# Fitting an antibody to a charged, partly nonpolar surface

How can one binder satisfy charged side chains, exposed backbone and nonpolar helix surface at once? That is the problem posed by this site on a photolyase/cryptochrome alpha/beta domain-containing protein from Cyanophyceae.

Target sequence: MPSLIWFNEDSLNPEHQMVKDYADAPKVYVFDAPYLQAQNIAKHRIQFIYEALLEIPSIQIYKGETVAVLLQLIKDLAISEVVTTETPNHMIKGWQNELQKSIDLVTYPEIFPVTDHSSPRRFSRYWRKHERSWLTV

Starting antibody Fv: VH: EVQLVESGGGLVQPGGSLRLSCAASGFTISRSRMSWVRQAPGKGLEWVSVILTNGDTNYADSVKGRFTISRHNSKNTLYLQMNSLRAEDTAVYYCARLRPGDAVWGQGTTVTVSS VL: DIVMTQSPSFLSASVGDRVTITCRASQGIDDFFLAWYQQKPGKAPKLLIYAASSLQSGVPSRFSGSGSGTEFTLTISSLQPEDFATYYCQQNDDEGIITFGQGTKLEIK

All structures and binding effects here are computed, not measured. Antibody residues are marked HC (heavy chain) or LC (light chain) and numbered sequentially along each chain; unmarked residues are the target's. Each mutant is built on and compared with the working design, the best so far.

## 1. HC R31L + LC E95T

HC Arg31, in CDR-H1, rests against Val106, while LC Glu95, in CDR-L3, forms a salt bridge with Lys101. What happens when both lose their charge?

Predicted affinity decreases sharply, and the starting design stays. The mutant cannot be placed reliably on the target, so contacts offer no explanation.

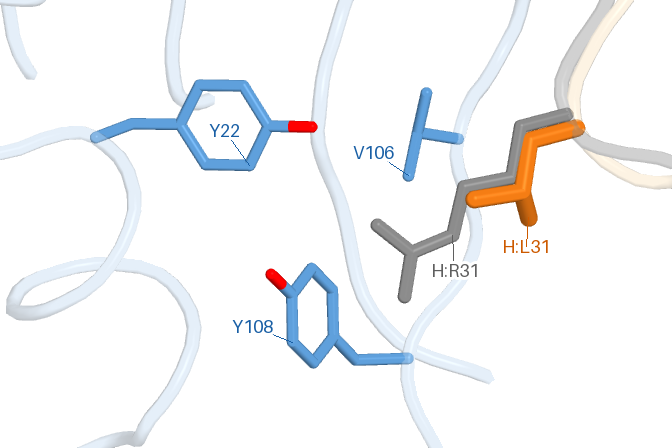
HC R31L near Tyr22, Val106 and Tyr108, with the old side chain gray, the new orange and target residues blue. The close-ups each come from a single predicted structure, whose polar contacts are dashed; a bond that most other predictions lack is treated as absent in the text.

## 2. HC L52F + LC E95S

HC Leu52, in CDR-H2, lies against Gln100 and Lys101. How does a ring there fare when serine replaces LC Glu95, the partner of Lys101?

Predicted binding is about level, and neither change is kept. HC Phe52 contacts only Gln100, LC Ser95 hardly reaches Lys101, and other HC contacts with Met1, Gln100 and Asp104 disappear. The larger ring may offset these losses.

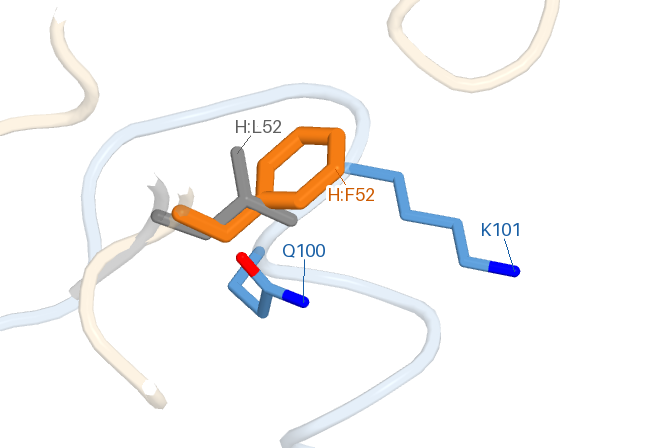
HC L52F beside Gln100 and Lys101.

## 3. HC R31F + HC S32K + HC N54T

HC Arg31 contacts Val106, HC Ser32 hydrogen-bonds to Asp104, and HC Asn54 bonds to Asn97 while touching Gln100. What follows from replacing all three?

The calculation strongly disfavors this mutant, and it is dropped. Without a trustworthy bound structure, no single change can be blamed.

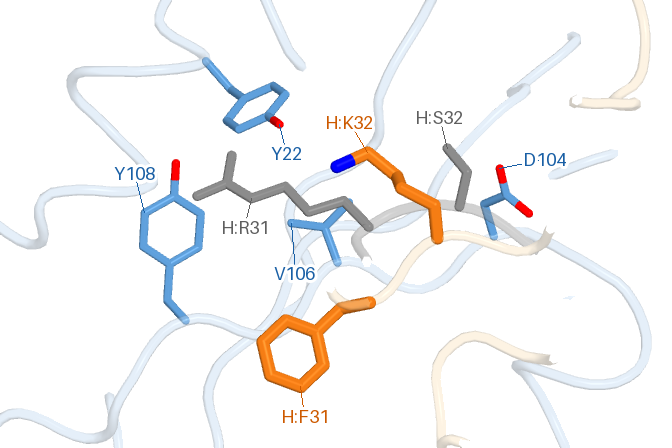
HC R31F + HC S32K, overlaid on the working design's pose, near Tyr22, Asp104, Val106 and Tyr108.

## 4. HC R31D + HC S32N

What if aspartate replaces HC Arg31 beside Val106, and asparagine replaces HC Ser32, which bonds to Asp104?

The result is a large predicted loss, so the starting design remains. An acid near Asp104 might be repelled, but no dependable complex emerges to support that idea.

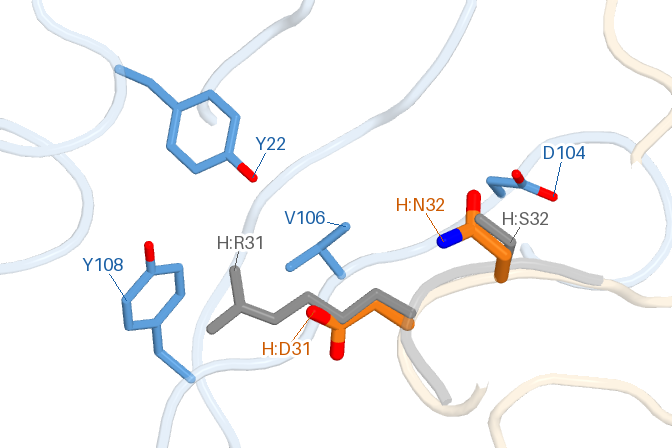
HC R31D + HC S32N, overlaid on the working design's pose, near Tyr22, Asp104, Val106 and Tyr108.

## 5. HC L52F + LC D94K

HC Leu52 contacts Gln100 and Lys101, while LC Asp94 only grazes Lys101 and Ser102. What do a ring and a charge reversal bring?

Predicted affinity increases, and this becomes the working design. HC Phe52 covers Gln100 and Lys101, while LC Lys94 stays peripheral. LC Asn92 gains a hydrogen bond to the Lys101 backbone, and HC Arg33 loses touch with Ile103. The ring may suit the methylene groups of its long neighbors, though neither change is isolated.

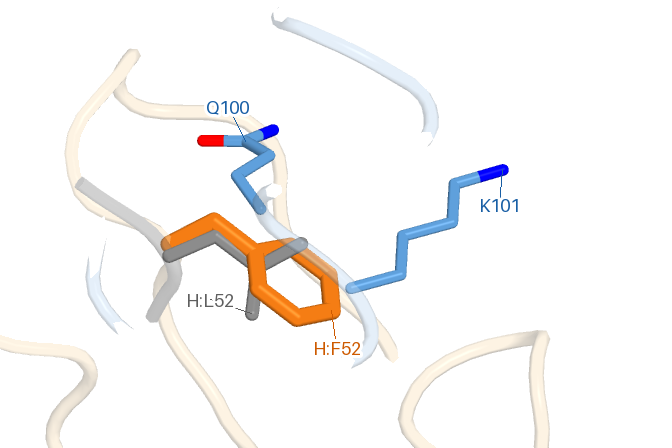
HC L52F beside Gln100 and Lys101.

## 6. HC R31N + HC R97W

HC Arg31 now bonds to Tyr22 as well as touching Val106; HC Arg97, in CDR-H3, has no lasting target contact. How does replacing both arginines turn out?

The pair is predicted to boost binding and is kept. HC Asn31 retains Val106 but loses Tyr22, and HC Trp97 hydrogen-bonds to Asp104. Pairing an indole NH with this strand residue plausibly contributes.

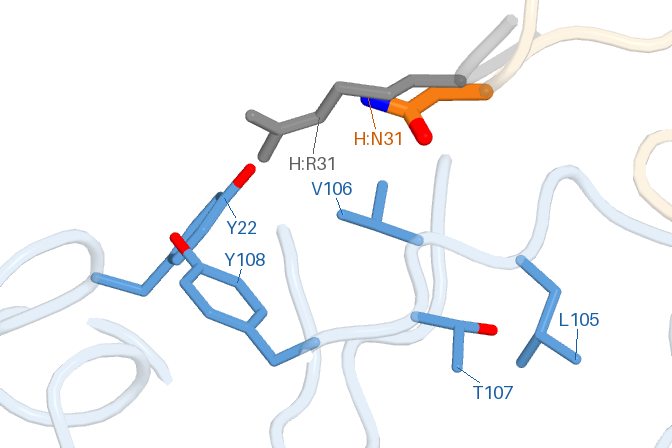
HC R31N near Tyr22 and Leu105 through Tyr108.

## 7. HC S32K + HC W97R + LC E95D

HC Ser32 now only brushes Asp104, HC Trp97 bonds to it, and LC Glu95 pairs with Lys101. What comes of two added positive charges and a shorter acid?

These changes are expected to reduce affinity and are discarded. HC Lys32 scarcely meets Glu81 or Asp104, HC Arg97 finds no steady partner, and LC Asp95 loses the salt bridge. HC Thr53 also loses a backbone hydrogen bond to Gln100. Nearby opposite charges apparently cannot replace well-aligned bonds.

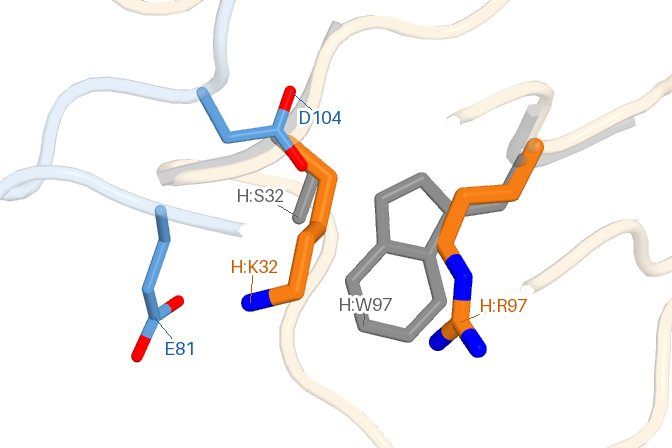
HC S32K + HC W97R near Glu81 and Asp104.

## 8. HC R99Q + LC F32E

HC Arg99 lies against Met1 and Asp104, and LC Phe32, in CDR-L1, covers Ile74, Lys75 and Ala78. How do glutamine and glutamate compare?

Predicted affinity decreases steeply, and the mutant is set aside with no reliable bound model. Burying a carboxylate against a largely nonpolar patch is probably costly, although losing the arginine may matter too.

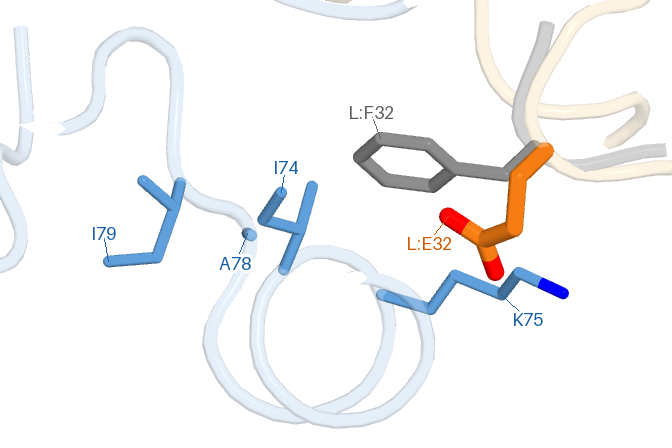
LC F32E, overlaid on the working design's pose, near Ile74, Lys75, Ala78 and Ile79.

## 9. LC I29V + LC F33W + LC E95Q

LC Ile29 makes no persistent target contact, LC Phe33 touches Ser102, and LC Glu95 pairs with Lys101. What results from trimming the first, enlarging the second and neutralizing the third?

The calculation finds little difference, so the working design stands. LC Val29 remains uninvolved, and LC Gln95 hydrogen-bonds to Lys101. LC Trp33 spreads across Leu71, Ile74, Lys75 and Ser102, bonding to the Ser102 backbone. Broader contact need not mean better predicted binding.

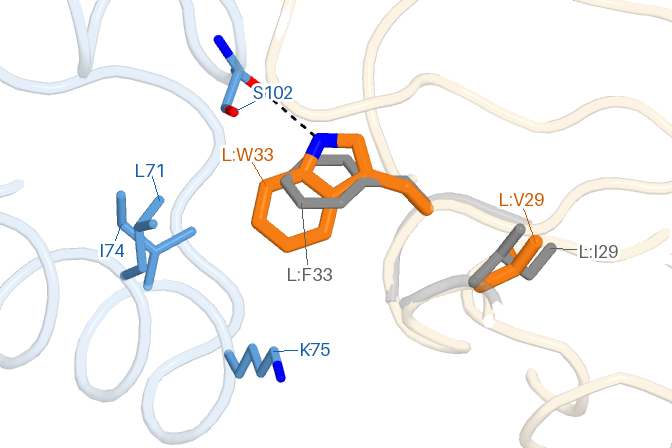
LC F33W + LC I29V with Leu71, Ile74, Lys75 and Ser102.

## 10. LC F32S + LC F33Y + LC E95L

LC Phe32 covers Ile74, Lys75 and Ala78, LC Phe33 meets Ser102, and LC Glu95 bridges to Lys101. What do two hydroxyls and a leucine do here?

Together they are predicted to diminish binding, and none is kept. LC Ser32 contacts only Lys75, and LC Leu95 merely skims Lys101. The lost nonpolar cover and ion pair may outweigh two additions: LC Tyr33 bonds to the Ser102 backbone, and LC Asp31 bridges to Lys75.

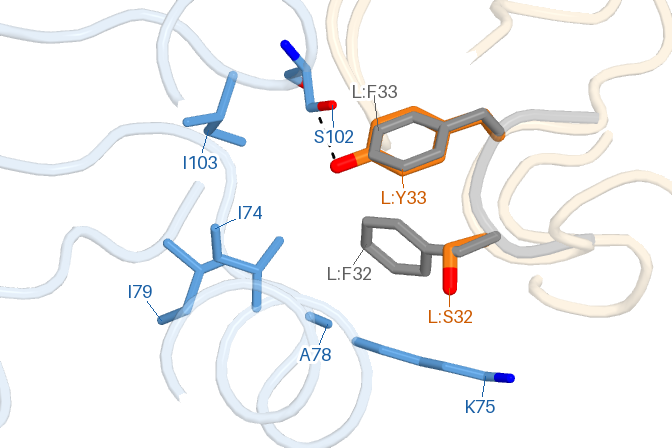
LC F32S + LC F33Y near Ile74, Lys75, Ala78 and Ser102.

## 11. HC R33N

HC Arg33 leans on Lys101 and bonds to that residue's backbone, while its own backbone bonds to Asp104. How does a short, neutral amide fare?

This single change gives a predicted gain and is carried forward. HC Asn33 keeps the backbone bond to Asp104 and now bonds to the backbone of Gln100. It may satisfy the helix end without bringing positive charge beside Lys101.

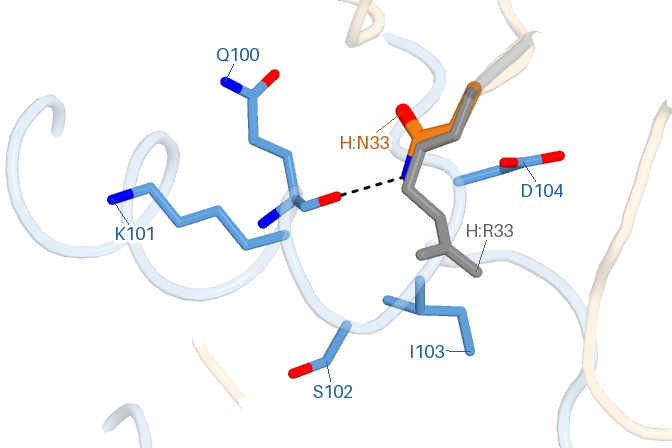
HC R33N beside Gln100 through Asp104.

## 12. LC N92H + LC E95K

LC Asn92 now has only marginal contact with Lys101, the salt-bridge partner of LC Glu95. What happens with histidine and lysine in their places?

Predicted affinity is essentially unchanged, and the working design stays. LC His92 bonds to the Lys101 backbone and touches Ser102, while LC Lys95 hardly engages Lys101. The new contacts may compensate for the missing bridge.

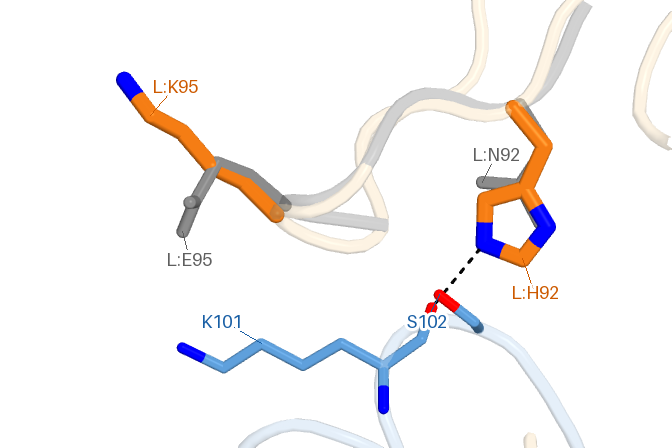
LC N92H + LC E95K near Lys101 and Ser102.

## 13. HC S32A + LC F33Y + LC N92Q

HC Ser32 grazes Asp104, LC Phe33 rests on Ser102, and LC Asn92 brushes Lys101. What follows from removing one hydroxyl, adding another and lengthening an amide?

The calculation favors the combination, which becomes the working design. HC Ala32 remains marginal, but LC Tyr33 and LC Gln92 bond to the backbones of Ser102 and Lys101, respectively. HC Thr53 gains contact with Asp104, and LC Asp31 bridges to Lys75. Reaching exposed backbone probably helps, though the credit cannot be divided.

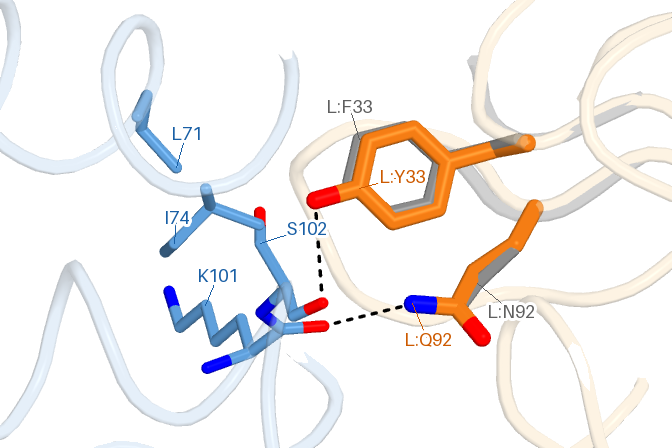
LC F33Y + LC N92Q near Leu71, Ile74, Lys101 and Ser102.

## 14. LC E95Q

LC Glu95 still pairs with Lys101. What if its neutral counterpart is the only change?

Predicted binding holds about steady, and glutamate is retained. LC Gln95 hydrogen-bonds to Lys101, suggesting that a polar partner of this length suffices without the charge.

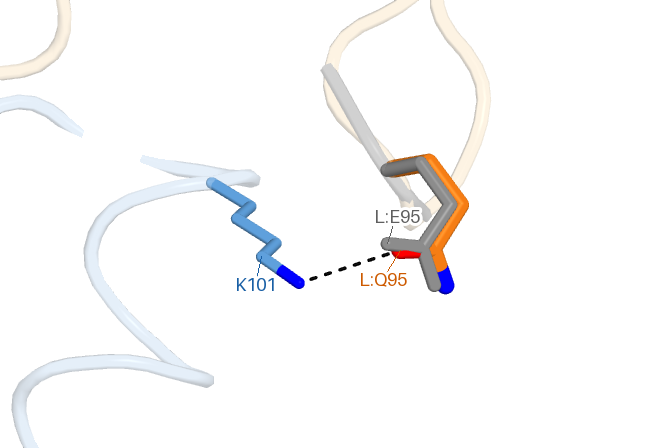
LC E95Q beside Lys101.

## What this target wants

The best design is mutant 13, with a large predicted gain over the start. It carries HC R31N + S32A + R33N + L52F + R97W and LC F33Y + N92Q + D94K.

Final sequence: VH: EVQLVESGGGLVQPGGSLRLSCAASGFTISNANMSWVRQAPGKGLEWVSVIFTNGDTNYADSVKGRFTISRHNSKNTLYLQMNSLRAEDTAVYYCAWLRPGDAVWGQGTTVTVSS VL: DIVMTQSPSFLSASVGDRVTITCRASQGIDDFYLAWYQQKPGKAPKLLIYAASSLQSGVPSRFSGSGSGTEFTLTISSLQPEDFATYYCQQQDKEGIITFGQGTKLEIK

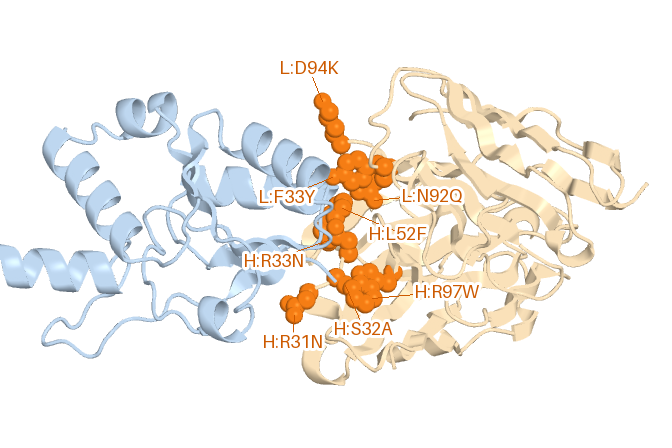
The final complex, with the target pale blue, the binder pale orange and side chains that differ from the start as orange spheres.

The predictions favor neutral hydrogen-bonding side chains along the target's exposed backbone. HC Asn33 is the clearest case, while LC Tyr33 and LC Gln92 are supported only in combination. HC Thr53 and HC Asn54 extend this polar network to Leu105 and Asn97.

The favored design also places rings on nonpolar surface: LC Phe32 over Ile74, Lys75 and Ala78, and HC Phe52 along Gln100 and Lys101. HC Trp97 and HC Arg99 engage Asp104, LC Asp30 and LC Asp31 pair with Lys75, and either glutamate or glutamine serves at LC 95.

The predictions argue against serine or glutamate at LC 32; leucine, phenylalanine or aspartate at HC 31; lysine or asparagine at HC 32; and removing HC Trp97 or HC Arg99. Each of these warnings rests on mutants with several changes, so individual blame remains uncertain.